Engineer: The target is O-acetyl-ADP-ribose deacetylase: MNSILVEKKFQSGQSLQIAQGDIAAEEVDAIVNAANEYLAHGGGVAWAISNRGGPKIQEESDAWVREHGPVSHAHPAWTSGGLLPAKFVIHAVGPVWGDGGEDKKLSDAVTGSLRVADELKCETVSMPAISTGIFGFPRERAAGIIFKAVAAYFKKNANSGLKQVRVVLFDQATVDAFLNEWRK

The starting design is a 90-residue minibinder: MPKHLQYFMKFISKVIKLAKEKGATLKVGNGAWYFESENFTLFVLLGFKYVQVFYKDKDGKEWEALLPNLKYATEEDFEKLFEKIKELLN

Computed backbone of the complex, before any changes:
């Protein structure tokens, strides 16, 4: 079981949590994958999700891209969870650091993921530190943007069915960066 | 063909040859090359603005890299990337 490190509730009642562990093990309605635009799940969190979830994840991802083209930052794709405990995987594409407009692109990916989760009628959603791996987004900066985007989403979407958003972090450096930003 | 794509095509041709010599099978789709054997997996993605590489062996050792700013990538960038893959597959 992943370790819940901190939690707060928004005035509207939803909770935001930080946990340490394996996002592919989350028993939630949806997990967010840190995907590339072609949904080719060959490395990082995407590999972990695809490998644990079985071939359906990549098969449905390929079908999605074939039908809709490459995934944009603001409009994540989704697939079933396959063999994962989660019912759905939301495939969000964060920015590559250095491409320009990174703060807004990351914010759009978080907001888009929550919108897709609401459209799928999810109550619980878990997400990774989008773009902080090889895409190079600075960890503490990403944490601030993610927390702000989640807060803004619930402020603007009073009728959201979401009850819980959990940020699941694997390595200690990322945990420390997110906790530092959380305490500000 | 732009120079950076010529460099990539040369690079991926060398990777394919090396990985097959090491016993990997190859699946290709959506700009990605997936190599798989008993001993390792290797993934190469030709993205719009970057190249991504991911490696994992049977013992759980992982390595990954992103070559950003693809339009400006040099032959040396790809040569360094290939030498690292060669090291990993040995």
């Amino acid at each position: 079981m992943n370790s819940i490190l901190v939690e707060k509730k928004f005035q509207s009642g939803q909770s935001l949590q930080i946990a340490q562990g394996d996002i592919a093990a989350e028993e939630v309605d949806a997990i967010v994958n840190a995907a590339n635009e072609y949904l080719a799940h060959g490395g990082g969190v995407a590999w972990a999700i695809s490998n644990r979830g079985g071939p359906k994840i990549q098969e449905e991802s390929d079908a999605w891209v074939r039908e809709h083209g490459p995934v944009s930052h603001a409009h994540p794709a989704w697939t079933s969870g396959g063999l994962l405990p989660a019912k759905f995987v939301i495939h969000a594409v964060g920015p590559v650091w250095g491409d320009g407009g990174e703060d807004k692109k990351l914010s759009d990916a978080v907001t888009g993921s929550l919108r897709v989760a609401d459209e799928l009628k999810c109550e619980t959603v878990s997400m990774p530190a989008i773009s902080t791996g090889i895409f190079g987004f600075p960890r503490e900066r990403a944490a601030g943007i993610i927390f702000k985007a989640v807060a803004a989403y619930f402020k603007k979407n009073a009728n959201s069915g979401l009850k819980q958003v959990r940020v699941v972090l694997f390595d200690q450096a990322t945990v420390d960066a997110f906790l530092n930003e959380w305490r500000k | 063909m732009p120079k950076h794509l010529q460099y990539f095509m040369k690079f991926i041709s060398k990777v394919i040859k090396l990985a097959k010599e090491k016993g990997a099978t190859l699946k290709v789709g959506n700009g990605a090359w997936y190599f798989e054997s008993e001993n390792f997996t290797l993934f190469v993605l030709l993205g719009f603005k970057y190249v991504q590489v991911f490696y994992k062996d049977k013992d759980g050792k992982e390595w990954e890299a992103l070559l950003p700013n693809l339009k400006y990538a040099t032959e040396e960038d790809f040569e360094k990337l290939f030498e690292k893959i060669k090291e990993l597959l040995n």

What does the site look like?

Analyst: It is mostly target loops, including N36 to Y38, A40 and H41, the glycine run G42 to G44, and the hydrophobic V96, I134 and F135. Target W47 sits in a nearby helix. The binder meets this surface with its strands and loops. All structures and binding effects here come from computation, not from measurement.

Engineer: The first variant pairs F43A in binder strand 3 with F54W in strand 4. F43 rests on target A40 and G42, and F54 on target G42, G43 and W47. Is the change favourable?

Analyst: No, it is predicted to be strongly unfavourable. A43 has no stable contact, while W54 covers target A40, G42 and G43 but leaves W47. Losing the F43 ring may leave a gap, though either substitution could be responsible.

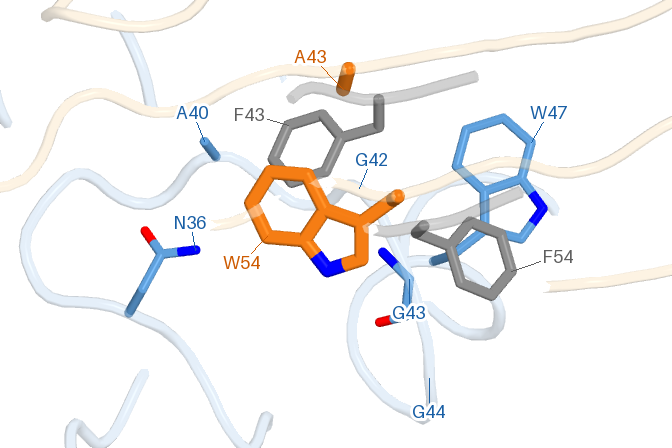
F43A and F54W near target A40, G42, G43 and W47, with old side chains gray, new ones orange and target residues blue. Throughout, dashed lines are the polar contacts of just the one model drawn; some don't hold up in repeat predictions, and the text doesn't count them.

Engineer: Binder Y50, in a loop, lies against target V96 and F135, while K56 in strand 4 grazes target W47. Would ordering Y50L with K56Y give me a better binder?

Analyst: No, a far worse one is expected. Y56 settles against target W47, but L50 only brushes target V96. Leucine probably lacks the reach to cover that hydrophobic patch, although the two effects aren't separated.

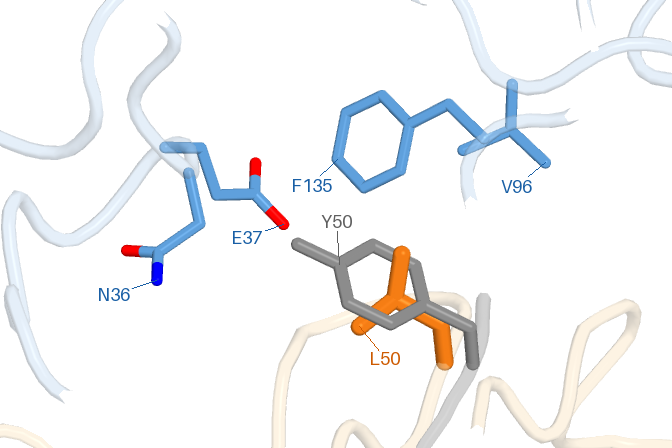
Y50L beside target N36, E37, V96 and F135.

Engineer: My budget only covers improvements. Does E64D, in strand 5 against target I134, qualify?

Analyst: It doesn't; predicted binding is flat. D64 still meets target I134, so the shorter acid seems to serve equally well. The starting design remains the current lead.

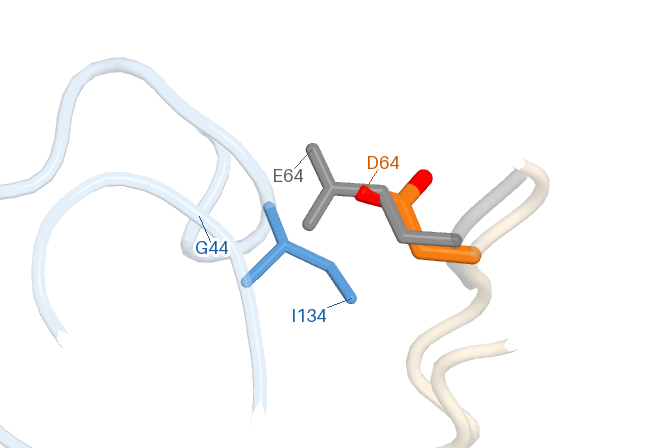
E64D beside target G44 and I134.

Engineer: Binder L45, in strand 3, touches target N36. Would L45F be a gain or a loss?

Analyst: A large predicted gain, making this the current lead. F45 spreads across target N36, E37, Y38 and A40, and binder F48 gains contact with target E37, Y38 and P70. The broad, flat ring probably fills space that leucine leaves open.

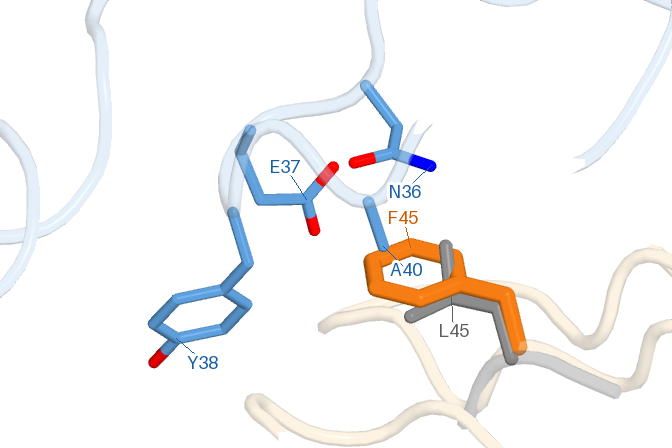
L45F beside target N36, E37, Y38 and A40.

Engineer: With F45 covering that target loop, is F45H predicted to strengthen or weaken binding?

Analyst: To weaken it greatly. H45 keeps only target N36, and binder F48, F54 and K56 lose their respective contacts with target E37, G42 and W47. A smaller, more polar ring appears unable to stand in for phenylalanine.

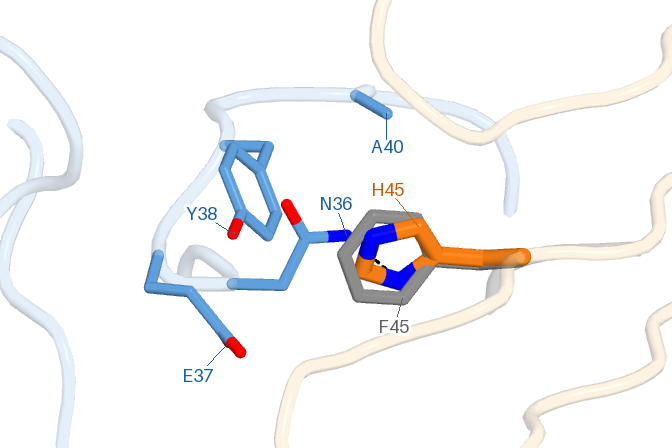
F45H beside target N36, E37, Y38 and A40.

Engineer: Is F45G with L66M favourable? F45 covers the same loop, and L66 in strand 5 sits against target V96, I134 and F135.

Analyst: No, the prediction is strongly unfavourable. M66 keeps leucine's partners, but G45 makes no lasting contact, and binder F48 loses its packing against target E37 and Y38. That suggests the missing ring is the problem, without clearing methionine.

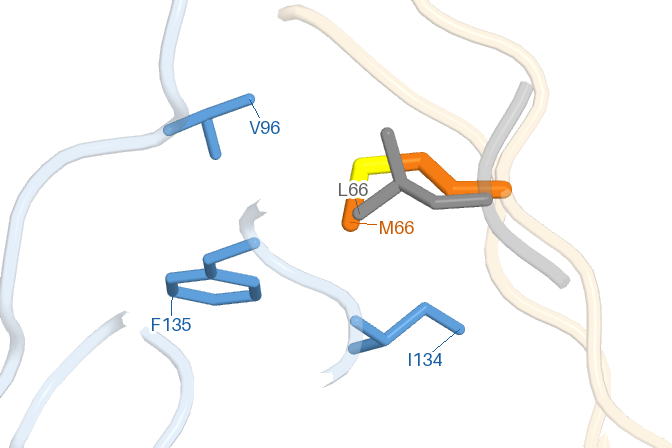
L66M beside target V96, I134 and F135.

Engineer: In the current lead, F54 lies over target G42 and G43, and K56 against target W47. Would ordering F54D with K56R get me a better binder?

Analyst: Yes, a better one by prediction, and both substitutions carry forward. D54 touches target G43, and R56 stays against target W47. Arginine's flat, charged end may suit the tryptophan ring, but this pair doesn't show which substitution helps.

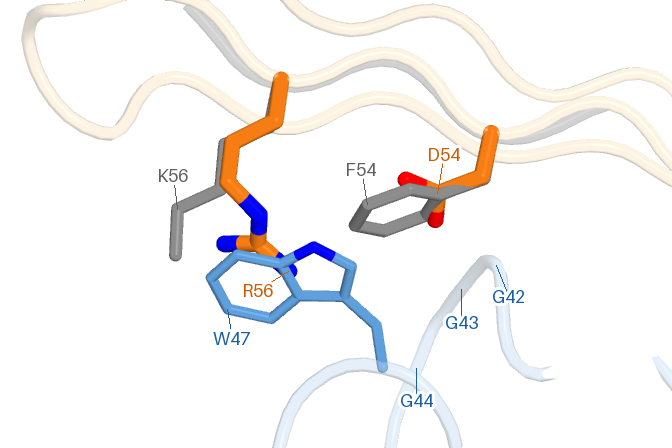
F54D and K56R beside target G42, G43, G44 and W47.

Engineer: Binder Y34, in strand 2, skims target A40, H41, G42 and Q58, and D54 touches target G43. Does Y34W with D54F earn a place in my budget?

Analyst: It doesn't; computed binding is about level. W34 presses more closely on those same residues, and F54 regains target G42. Extra contact here apparently brings no net benefit.

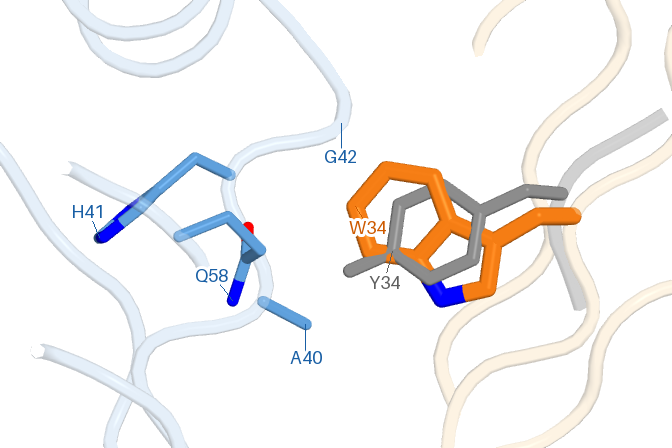
Y34W beside target A40, H41, G42 and Q58.

Engineer: Binder loop residue K49 just reaches target D99, and R56 leans on target W47. Is K49R with R56V a gain or a loss?

Analyst: A predicted loss. R49 sits near target K105, another positive charge, and V56 has no steady partner. Repulsion, the lost tryptophan contact or both could explain it.

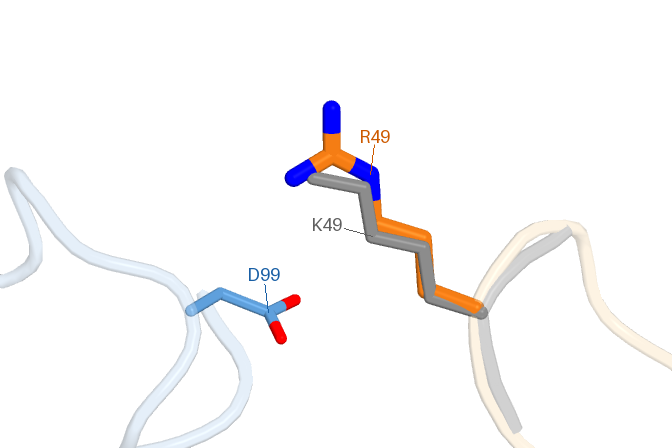
K49R beside target D99.

Engineer: Binder F48, in a loop, has a backbone hydrogen bond with target E37. Should F48L strengthen or weaken binding?

Analyst: Neither; predicted binding stays about the same. L48 keeps the bond and nestles against target E37 and Y38. A backbone bond plausibly tolerates either side chain. The current lead keeps F48.

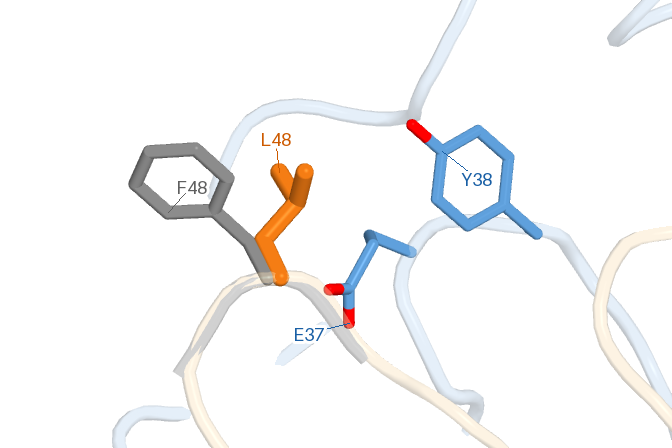
F48L beside target E37 and Y38.

Engineer: Is Y34W with E64F a favourable change? Y34 lightly touches target A40 to G42 and Q58, and E64 meets target I134.

Analyst: It is predicted to be neutral. W34 again fits more closely against its neighbours, and F64 rests on target I134. A hydrophobic ring might seem a natural partner for isoleucine, but the pair shows no advantage.

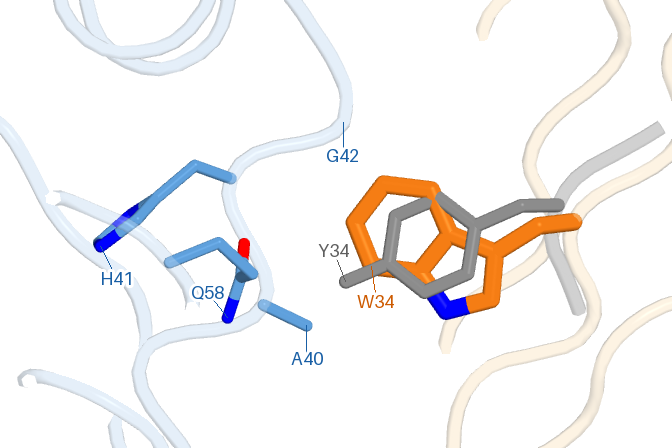
Y34W with target A40, H41, G42 and Q58.

Engineer: Binder Y50 now hydrogen-bonds to target E37 while covering V96 and F135, and Q52 in strand 4 touches target I134. Would ordering Y50N with Q52K improve on what I have?

Analyst: No, expect a far worse binder. The variant can't be placed reliably on the target, so its contacts are unknown. Removing the tyrosine ring or putting a charge beside target I134 could each be costly.

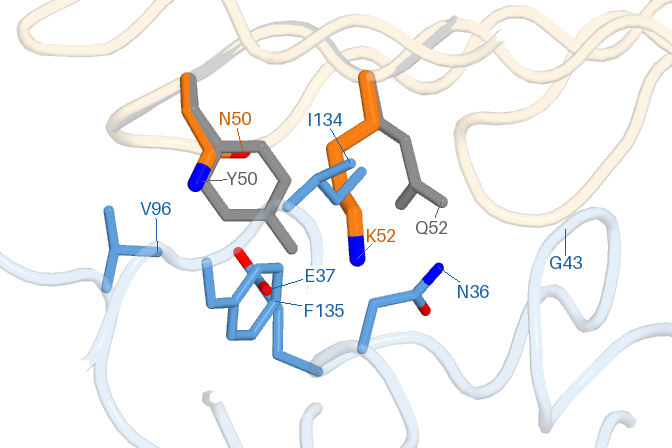
Y50N and Q52K laid onto the earlier design's pose, near target E37, V96, I134 and F135.

Engineer: E64S trims the binder side chain that meets target I134. Does it qualify as an improvement?

Analyst: It doesn't; modelled binding is flat. S64 hardly reaches target I134, which suggests this position's contact contributes little.

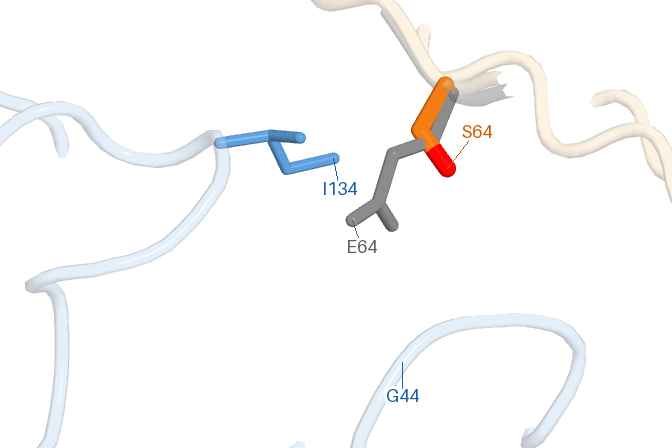
E64S beside target G44 and I134.

Engineer: Y50R replaces the tyrosine that links target E37 with V96 and F135. Gain or loss?

Analyst: A loss, as computed. R50 forms a salt bridge with target E37 but gives up the hydrophobic contacts. Pairing charges apparently doesn't repay the loss of the ring.

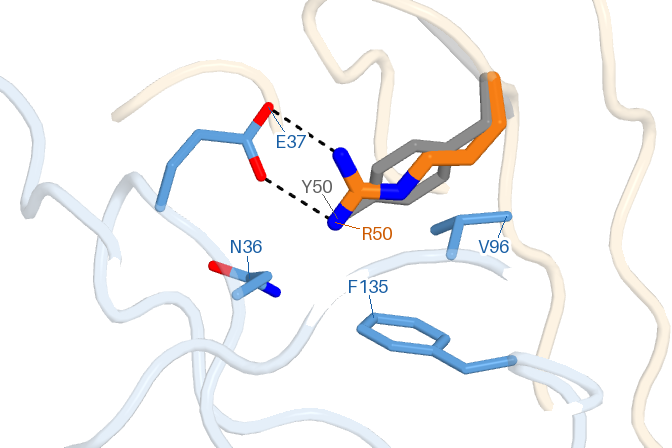
Y50R beside target N36, E37, V96 and F135.

Engineer: Binder L66 lies against target I134 and F135. Is L66Q predicted to strengthen or weaken binding?

Analyst: To weaken it sharply. No trustworthy bound arrangement emerges, so I can only infer that a polar amide is a poor match for this hydrophobic patch.

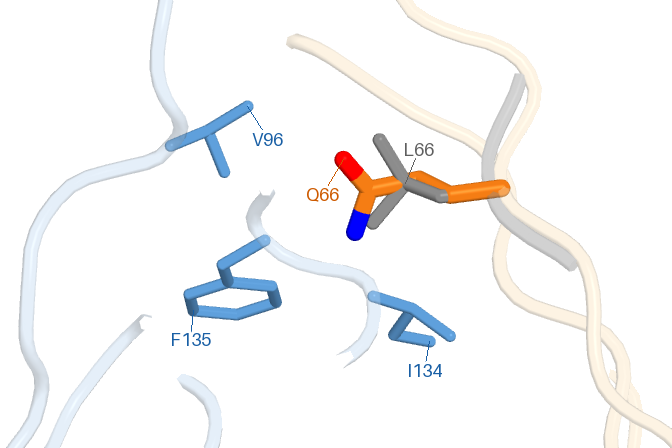
L66Q laid onto the earlier design's pose, near target V96, I134 and F135.

Engineer: Binder D54 touches target G43, and A65 in strand 5 grazes target I134. Is D54L with A65W favourable?

Analyst: No, it is predicted to be unfavourable. L54 and W65 make much the same contacts as before. Binder R56 gains a hydrogen bond to the backbone of target G42, while binder Q52 loses target I134. These shifts don't clearly explain the decline.

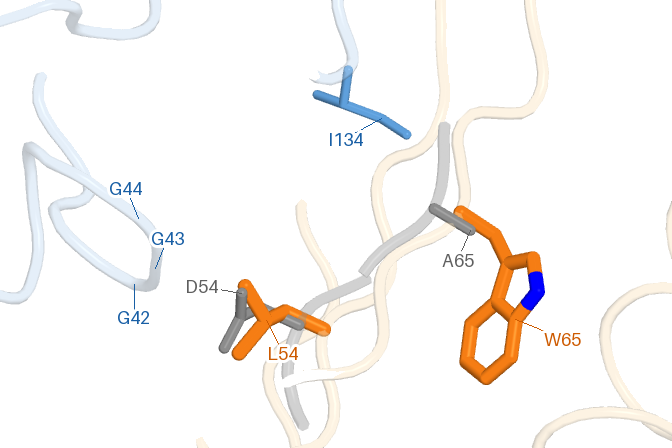
D54L and A65W beside target G42, G43, G44 and I134.

Engineer: Would ordering R56V alone, replacing the arginine against target W47, give me a better binder?

Analyst: No, a worse one is predicted. V56 holds no stable contact, probably because it is too short to reach the tryptophan. This substitution could therefore account for the earlier loss alongside K49R.

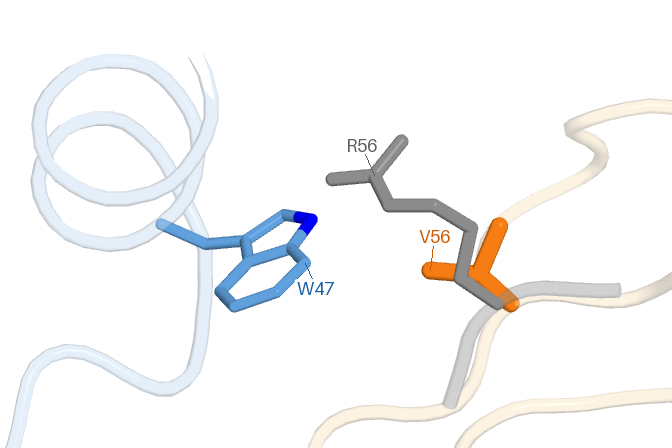
R56V beside target W47.

Engineer: Binder loop residue G31 has no steady partner, and F48 has its backbone bond with target E37. Does G31R with F48L qualify for my budget?

Analyst: It qualifies; predicted binding goes up, and it becomes the current lead. R31 lies against target Y38, and L48 keeps the bond while contacting target E37 and Y38. Binder Y34 gains a hydrogen bond to the backbone of target H41, and binder N30 loses one to target D62. Since F48L alone is neutral, G31R probably supplies the gain, perhaps with help from the leucine.

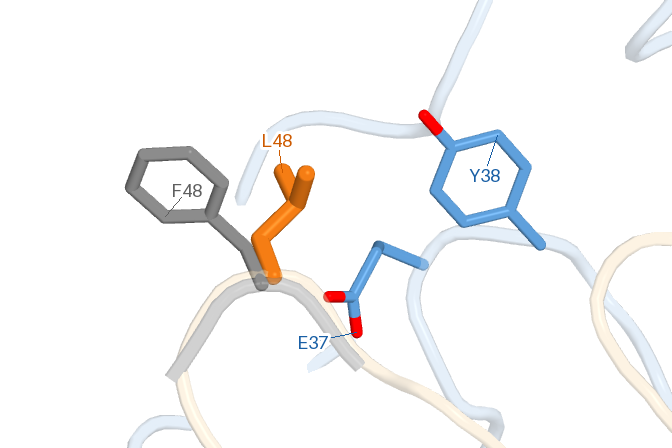
F48L with target E37 and Y38.

Engineer: Which design is best overall?

Analyst: That last variant, carrying G31R, L45F, F48L, F54D and K56R. It is predicted to bind far better than the start, with a confidently modelled interface. Its sequence is: MPKHLQYFMKFISKVIKLAKEKGATLKVGNRAWYFESENFTLFVFLGLKYVQVDYRDKDGKEWEALLPNLKYATEEDFEKLFEKIKELLN

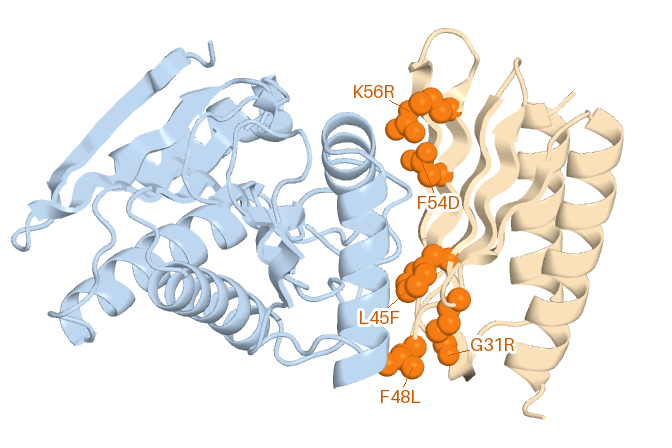
The final complex, with the target pale blue, the binder pale orange and side chains that differ from the start as orange spheres.

Engineer: So what does this target want from a binder?

Analyst: The predictions favour hydrophobic cover in two places. Over target N36 to A40, they prefer phenylalanine at binder position 45, with R31, seen only together with L48, adding contact on target Y38. Over target V96, I134 and F135, they favour leucine at binder position 66 and tyrosine at 50, which also hydrogen-bonds to target E37.

They also favour arginine over valine at binder position 56, against target W47. Binder F43 and D54 lie along the target's glycine loop, though neither is assessed alone. Position 64 tolerates varied side chains, and 48 accepts phenylalanine or leucine.

The predictions argue against smaller or more polar residues at 45, giving up the ring at 50, a polar side chain at 66 and a short one at 56. Added bulk at 34 or 64 shows no predicted benefit in the combinations examined.